The target is bacterial molybdenum cofactor biosynthesis protein B.

Target sequence: MGTSLNRLPSGREEHHHKAESIPTPRIAVVTVSDTRTPETDLNGQYLKQQILVEGLILAAYHVVRDDPEGIGRLLDLLAESDVQVILFNGGTGLSRRDTTYDVLSGRLEKTLPGFGELFRMLSFSEVGAAAMFSRATAGVYHGKVIIATPGSPAAVQLAWEKLISPEIRHLAWEITR

Starting minibinder sequence: VNIDDYDNKIEMSDVDGNQYVAVLVDGEARVFRVDGDDYVEVTSDFSPSYIADLQTILARNAR

Folding the sequences together gives this model.
């Protein structure tokens, strides 16, 4: 089967030879940092290039402070947009200033516990017991998939390469239908 | 340039709360800052390499 368009809700057999390809996922990238600019955000640069290389659509890119009200407003703005997957990096630690995980975690209508479990398992292989401090998570909010990772370049690259990229089309279209 | 006429755009912001929109105009990426109800072109405030990256992404989105 040489196509990636199967399993679409738009009815398959009536015109399997038409423009029934699976739509290209639209991605939002959010870097949570008090100090980065769009031009100095290495994680943003990495994710933008990976989205391009994978043939995905970058629809939004935000650099925002770790501010609970701002994160919540941005989440709602993006959830009303035409993106399918929203990738947050940063603000997931346990310090008093790390609020993003708590905001996002509180908004998820359904969680994907396996994301965090696999992230920590993979991270353990690289950093050992320190992986237990990583609060990576994923879930569903208003029909969108929300993913939150730590803000280190290593964490973002691990999450993208091992977890997000291999399943990005399933995350965009299949797990929320 | 009327930004509301573009469907292919990248919405962006920075830590200071500035809001931007990047669009492809005649094959070239141009960046506009949202200023109240208006858009002010600020393409030259970004490095050429950053603009080139946006241009590649926008061109890919348009296919």
């Amino acid at each position: 089967m040489g196509t990636s368009l199967n399993r679409l809700p738009s009815g398959r057999e009536e015109h399997h030879h038409k423009a029934e390809s699976i739509p290209t996922p639209r991605i939002a990238v959010v870097t949570v940092s008090d100090t980065r600019t769009p031009e100095t955000d290495l994680n943003g640069q990495y994710l933008k290039q990976q989205i391009l290389v994978e043939g995905l659509i970058l629809a939004a890119y935000h650099v925002v402070r770790d501010d609970p009200e701002g994160i919540g407003r941005l989440l709602d703005l993006l959830a009303e947009s035409d993106v399918q997957v929203i990738l947050f990096n940063g603000g997931t630690g346990l310090s008093r200033r790390d609020t993003t995980y708590d905001v996002l975690s509180g908004r998820l209508e359904k969680t994907l516990p396996g994301f965090g479990e696999l992230f920590r398992m993979l991270s353990f292989s690289e950093v050992g017991a320190a992986a237990m401090f990583s609060r990576a998570t994923a879930g569903v909010y208003h029909g969108k998939v929300i993913i939150a990772t730590p803000g280190s370049p290593a964490a973002v690259q691990l999450a993208w390469e091992k977890l997000i990229s291999p399943e990005i089309r399933h995350l965009a279209w299949e797990i929320t239908r | 340039v009327n930004i509301d006429d573009y469907d292919n755009k990248i919405e962006m912001s920075d830590v200071d709360g500035n809001q931007y929109v990047a669009v492809l105009v005649d094959g070239e990426a141009r960046v506009f800052r949202v200023d109240g109800d208006d858009y002010v072109e600020v393409t030259s405030d970004f490095s050429p390499s950053y603009i080139a990256d946006l241009q590649t992404i926008l061109a890919r989105n348009a296919r």

All structures and binding outcomes here are computed predictions, not measurements.

Is binding to the target enhanced by the binder's K9T/S13D variant? No, predicted binding is greatly diminished. In the starting design, S13 lies in the binder's first strand, where its backbone pairs with the target's Y61 and V63, and it also hydrogen-bonds to the target's H62. K9, in the preceding loop, only grazes the target's A59. The variant cannot be placed reliably on the target, so there are no new contacts to compare. An aspartate may be hard to accommodate where two strands meet, but this step cannot separate its effect from that of losing the lysine. The starting design remains the running best.

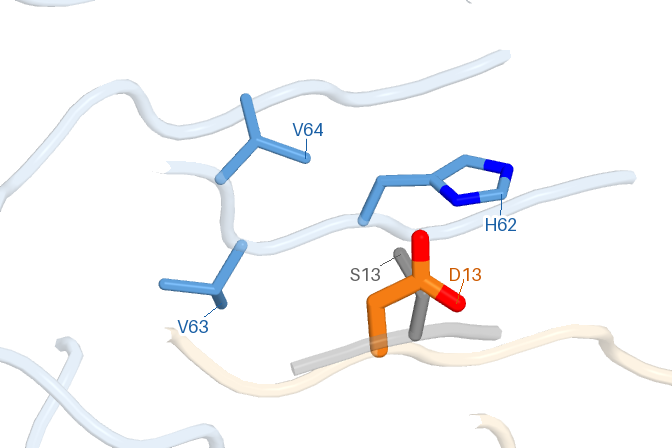
S13D is shown with the target's H62, V63 and V64, with the old side chain in gray, the new one in orange and target residues in blue. These views use one predicted model apiece and draw its polar contacts as dashes; the text goes by what most predictions agree on, which may be fewer bonds.

So if I introduce M12F, does binding go down? Yes, it is predicted to drop. The binder's M12, also in the first strand, rests against the target's Y61. Phenylalanine keeps that contact, but the binder's nearby I10 loses touch with the target's A60. A rigid ring may fit less easily than a flexible methionine and nudge the strand out of place. The substitution is dropped.

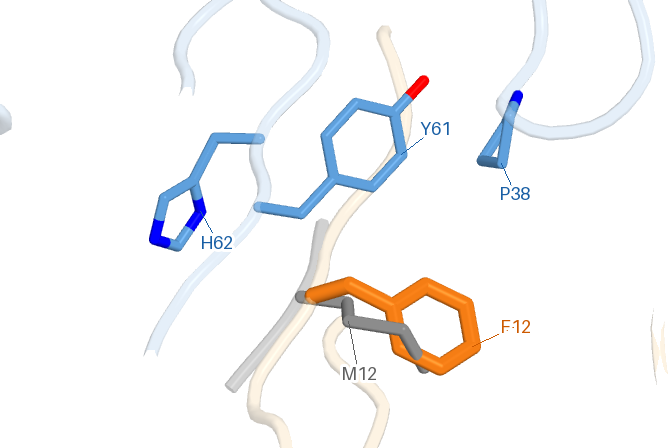
M12F is shown with the target's P38, Y61 and H62.

Would the E11I/Q19M variant hurt the binder's grip on the target? No, it is expected to improve it. Position 11 of the binder's first strand makes backbone hydrogen bonds with the target's A59 and Y61, whether it holds glutamate or isoleucine. In the second strand, Q19 has no lasting contact with the target, while methionine just reaches the target's H62 and L77. Isoleucine favors strand conformations and may steady the pairing, and methionine may add a little nonpolar contact. Neither can be credited alone, and both enter the running best.

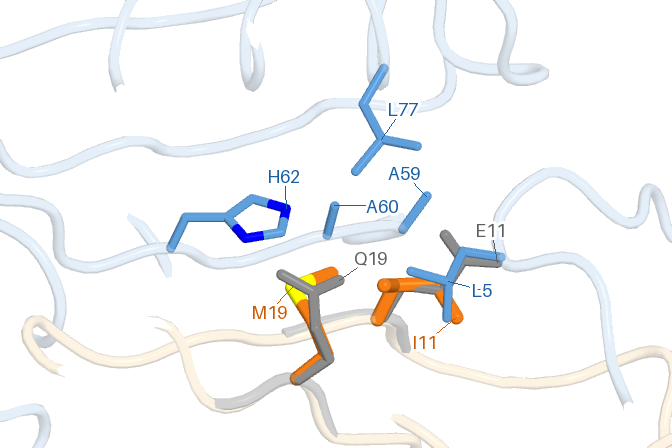
E11I and Q19M are shown with the target's L5, A59, A60, H62 and L77, with the old binder laid onto the new pose.

I'm sorry to bother you, but could you say whether M12W/R60F is a favorable change for binding the target? No, it is predicted to be strongly unfavorable. In the running best, the binder's M12 meets the target's Y61, and R60, in the binder's helix, lies against the target's L52. With both replaced by aromatic residues, no dependable binding arrangement emerges. Trouble with tryptophan would agree with the M12F result, but the phenylalanine at 60 could contribute too. Neither substitution is kept.

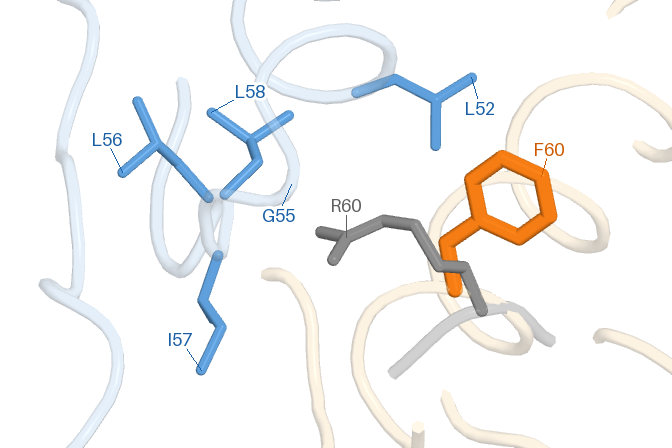
R60F is shown with the target's L52, G55, L56, I57 and L58.

What's the binding verdict on V15I? Favorable: stronger predicted binding. The binder's V15 sits in the loop just after the first strand. It nestles against the target's V63, V64 and R65, and makes backbone hydrogen bonds to V63 and R65. Isoleucine preserves all of this and also reaches T35 in a neighboring target loop. Its extra carbon plausibly fills a little more space, while it branches next to the backbone just as valine does. V15I joins the running best.

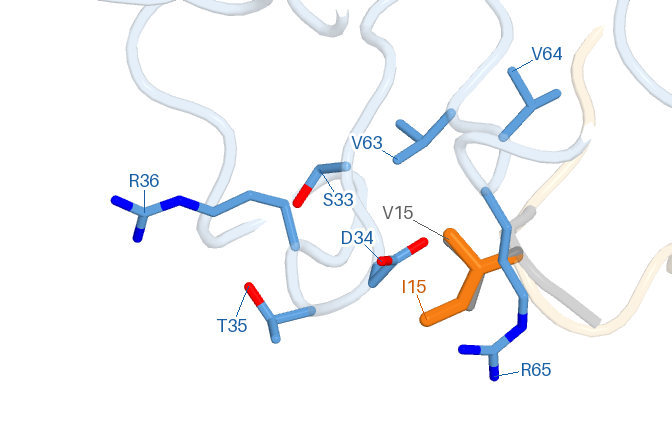
V15I is shown with the target's S33, D34, T35, R36, V63, V64 and R65.

Is binding to the target enhanced by the T56S variant? No, predicted binding is essentially unaltered. T56, in the binder's helix, leans on L52 in a target helix. Serine lacks threonine's methyl group and only brushes that leucine. Since loosening the contact costs so little, it probably contributes little to begin with. The running best keeps threonine.

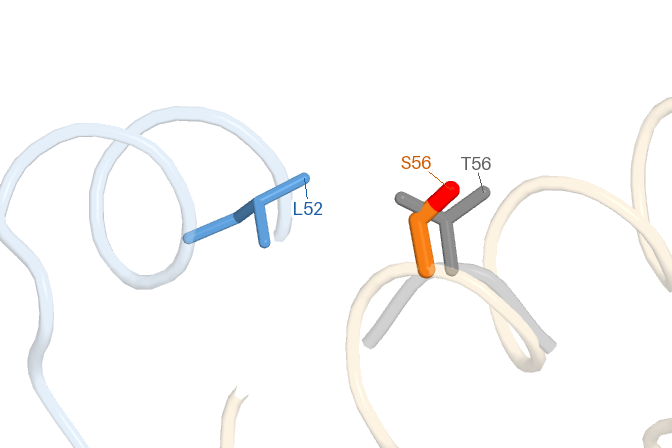
T56S is shown with the target's L52.

So if I introduce M12F now, with E11I/V15I/Q19M in place, does binding go down? Yes, the prediction is that it drops. Phenylalanine again takes over methionine's contact with the target's Y61, and the binder's I10 again parts from the target's A60. This time the binder's D14 gains a contact with the target's P38, and its M19 settles against the target's H62, but these gains do not make up the difference. The same loss in two backgrounds suggests that the ring itself suits this spot poorly. M12 stays.

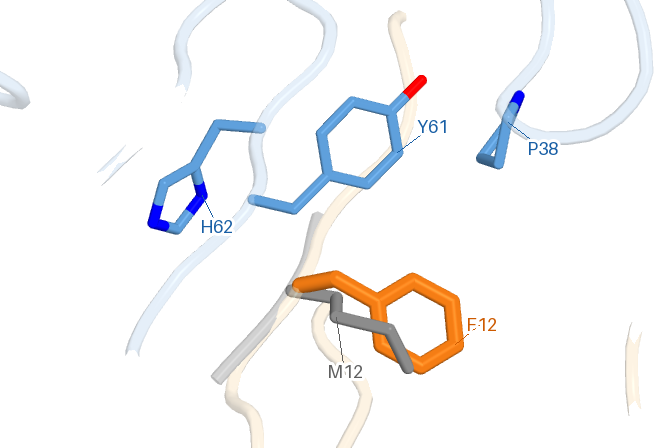
M12F is shown with the target's P38, Y61 and H62.

Would the Y50V variant hurt the binder's grip on the target? No, the modelled grip improves. Y50, in the binder's helix, lies against P38 and E39 in a target loop. The much smaller valine touches the same residues, and the binder's S47, whose backbone hydrogen-bonds to E39, now also fits snugly against that glutamate. Removing the bulky ring may let this part of the binder settle closer to the loop. Y50V is carried into the running best.

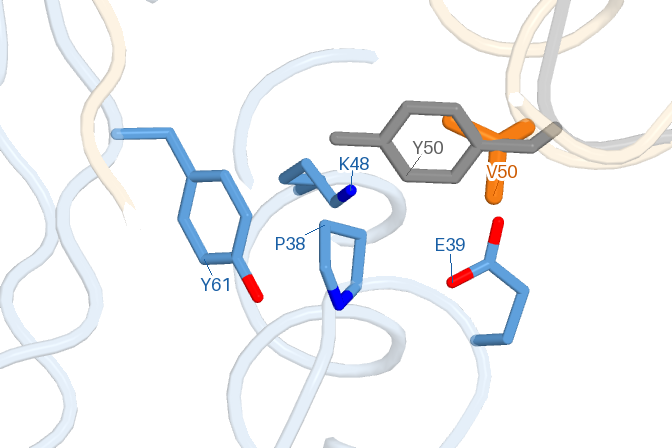
Y50V is shown with the target's P38, E39, K48 and Y61.

Could you say whether K9E is a favorable change for binding the target? No, it is computed to be very unfavorable. Lysine and glutamate alike make only glancing contact with the target's A59 from this binder loop, so the contacts do not explain the loss. Removing a positive charge might disturb longer-range electrostatics or the binder's own loop, which is acid-rich. That would also fit K9T/S13D, though it remains a guess. The running best retains K9.

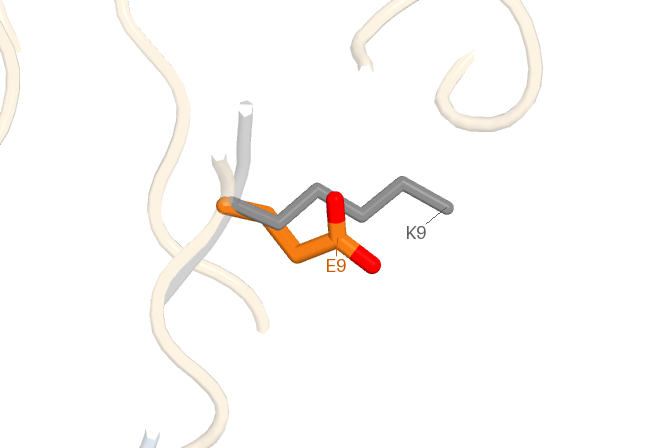
K9E is shown, with no target residue close enough to be drawn.

What's the binding verdict on I11A/I15L? Unfavorable: much weaker predicted binding. Alanine at binder position 11 keeps the backbone pairing with the target's A59 and Y61 and adds a contact with A60. Leucine at 15 still touches the target's T35, V63, V64 and R65, but isoleucine's backbone hydrogen bonds to V63 and R65 are gone. Elsewhere, the binder's M12 leaves the target's Y61, its D16 loses a salt bridge with the target's R65, and its S47 loses the hydrogen bond to the target's E39. Both substitutions remove a β-branched side chain, which may loosen the strand and the loop after it, but their shares of the loss cannot be told apart. Both are discarded.

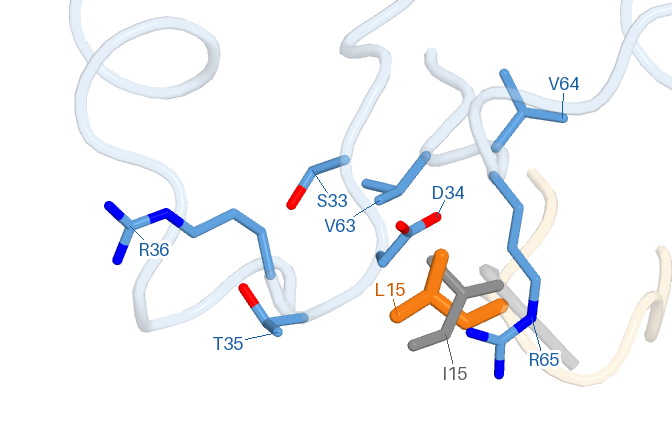
I15L is shown with the target's S33, D34, T35, R36, V63, V64 and R65.

Is binding to the target enhanced by the I15V variant? No, it is predicted to be about the same. Back at binder position 15, valine touches the target's D34, V63 and R65 and keeps the backbone hydrogen bond to R65. It gives up isoleucine's contacts with T35 and V64 and the backbone bond with V63, and the contacts do not explain why this costs so little. The earlier advantage of isoleucine does not reappear now that Y50V is present, so it may depend on the background. The running best keeps I15.

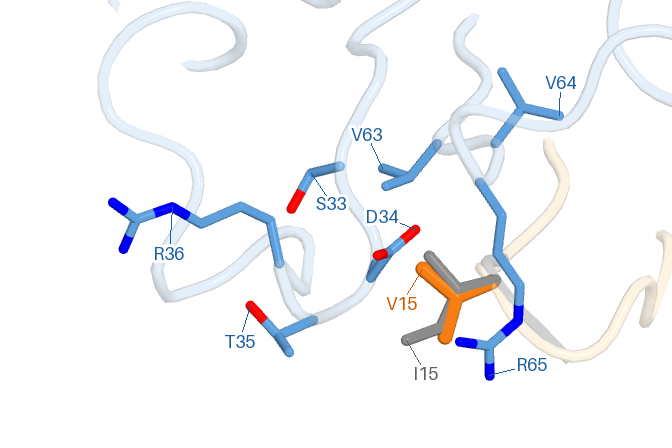
I15V is shown with the target's S33, D34, T35, R36, V63, V64 and R65.

So if I introduce I15M, does binding go down? Yes, modelled binding drops. Methionine preserves the binder's backbone hydrogen bonds to the target's V63 and R65, still touches T35, V63 and R65, and trades V64 for D34. That trade is unlikely to be the whole cause, since valine makes it without harm. Shape is a more consistent explanation: valine and isoleucine are β-branched and restrain the backbone, whereas methionine and leucine are not. The substitution is set aside.

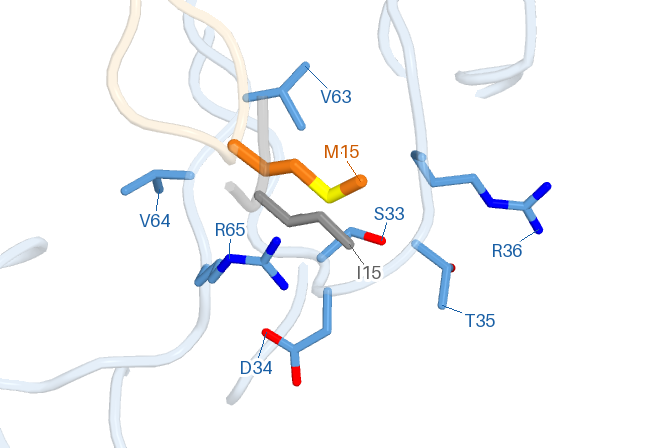
I15M is shown with the target's S33, D34, T35, R36, V63, V64 and R65.

Would the I10L/N61V variant hurt the binder's grip on the target? Yes, it is expected to weaken binding sharply. In the binder's first strand, I10 lies against the target's L58 and A60, and leucine keeps these contacts while adding A59. In the binder's helix, N61 touches the target's I57 and hydrogen-bonds to the backbone of the target's L58. Valine keeps the contact with I57, but its side chain cannot form a hydrogen bond. That lost bond is a plausible cause, although the altered shape at position 10 may matter as well. The running best is unchanged.

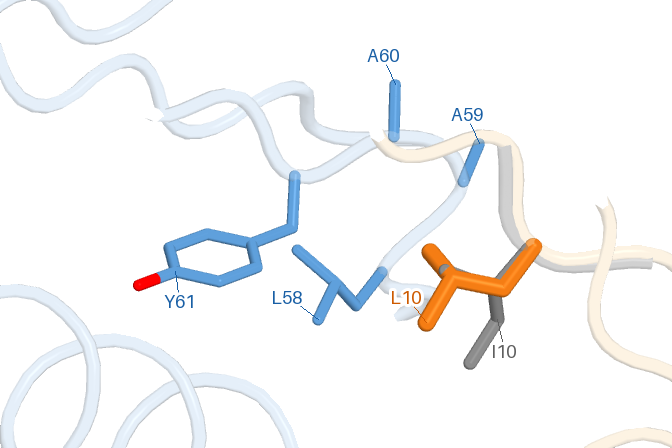
I10L is shown with the target's L58, A59, A60 and Y61.

Could you tell me whether S13A is a favorable change for binding the target? No, the prediction is strongly unfavorable. The binder's S13 pairs through its backbone with the target's Y61 and V63, and both touches and hydrogen-bonds to the target's H62. With alanine, the binder's position on the target becomes uncertain. Only a hydroxyl group has been removed, which suggests that serine's bond to H62 helps anchor the paired strands. K9T/S13D is consistent with that reading. Serine stays.

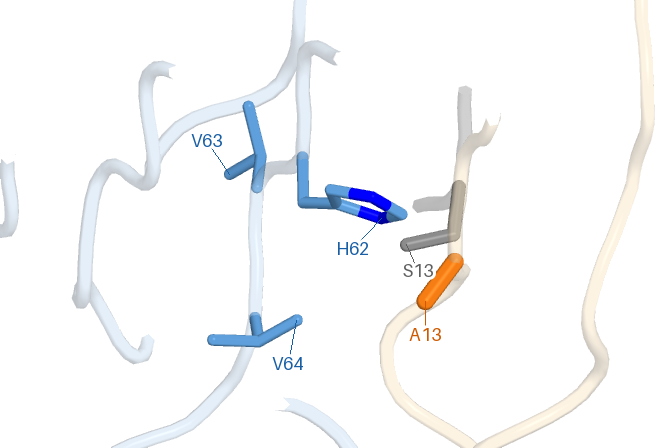
S13A is shown with the target's H62, V63 and V64.

What's the binding verdict on T56E? Indifferent: no real change in predicted binding. Glutamate in the binder's helix rests against the target's L52 as threonine does, presumably through the nonpolar part of its side chain. Together with T56S, this suggests a position tolerant of changes in both size and charge. The running best still has T56.

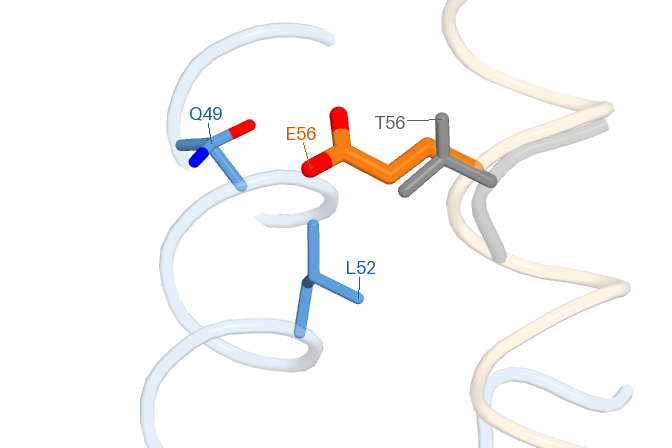
T56E is shown with the target's Q49 and L52.

Is binding to the target enhanced by the R63I variant? No, computed binding is essentially unaltered. R63 is the binder's C-terminal residue, and neither arginine nor isoleucine holds a stable contact with the target there. Swapping a charge for a hydrophobic group probably achieves little when it has no partner. The substitution is not adopted.

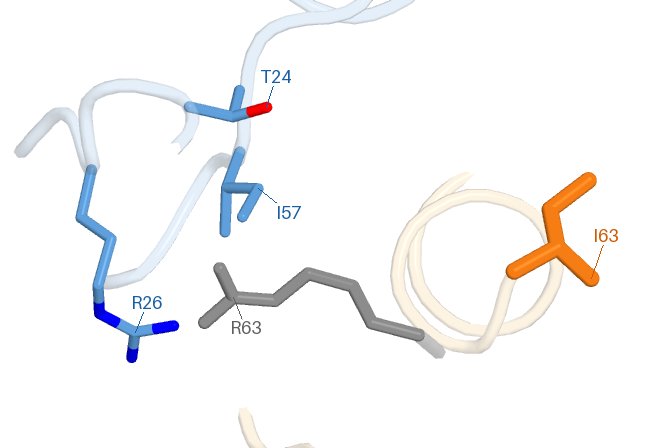
R63I is shown with the target's T24, R26 and I57.

The best design overall carries E11I/V15I/Q19M/Y50V. It is predicted to bind far better than the starting design, and its interface is modelled with confidence.

Final sequence: VNIDDYDNKIIMSDIDGNMYVAVLVDGEARVFRVDGDDYVEVTSDFSPSVIADLQTILARNAR

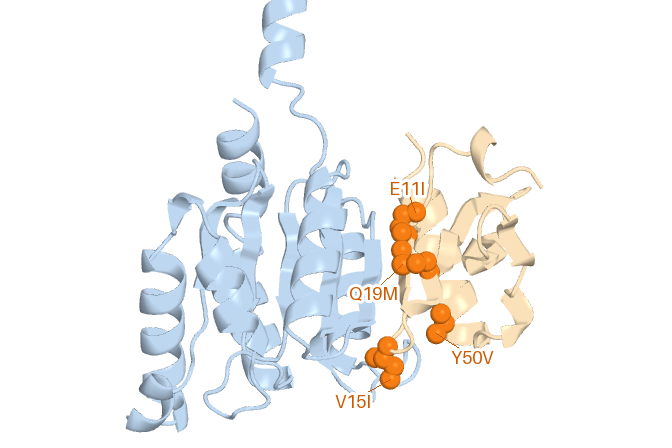
The final complex is shown with the target in pale blue, the binder in pale orange and the side chains that differ from the start as orange spheres.

Against this target, the predictions favor a binder strand that pairs backbone to backbone with the target's A59, Y61 and V63. Along it, they favor serine at binder position 13 to hydrogen-bond with the target's H62, and methionine over an aromatic ring at 12, beside the target's Y61. The binder's I10 covers the target's L58 and A60. Isoleucine at 11 and methionine at 19 are supported only as a pair, and M19 has no firm contact in the final model. Just past the strand, position 15 does best with β-branched isoleucine or valine, next to the salt bridge between the binder's D16 and the target's R65.

On the binder's helix, the predictions favor compact valine over tyrosine at 50, facing the target's P38 and E39. The binder's I57 meets the target's K48 and L58, its R60 meets the target's L52, and its N61 hydrogen-bonds to the target's L58 backbone. These are sensible to keep, though none is tested alone. Binder positions 56 and 63 tolerate the substitutions tried. The changes to avoid, by these predictions, are losing the serine at 13, a bulky ring at 12, methionine and possibly leucine at 15, and glutamate in place of K9, despite how little that lysine touches the target.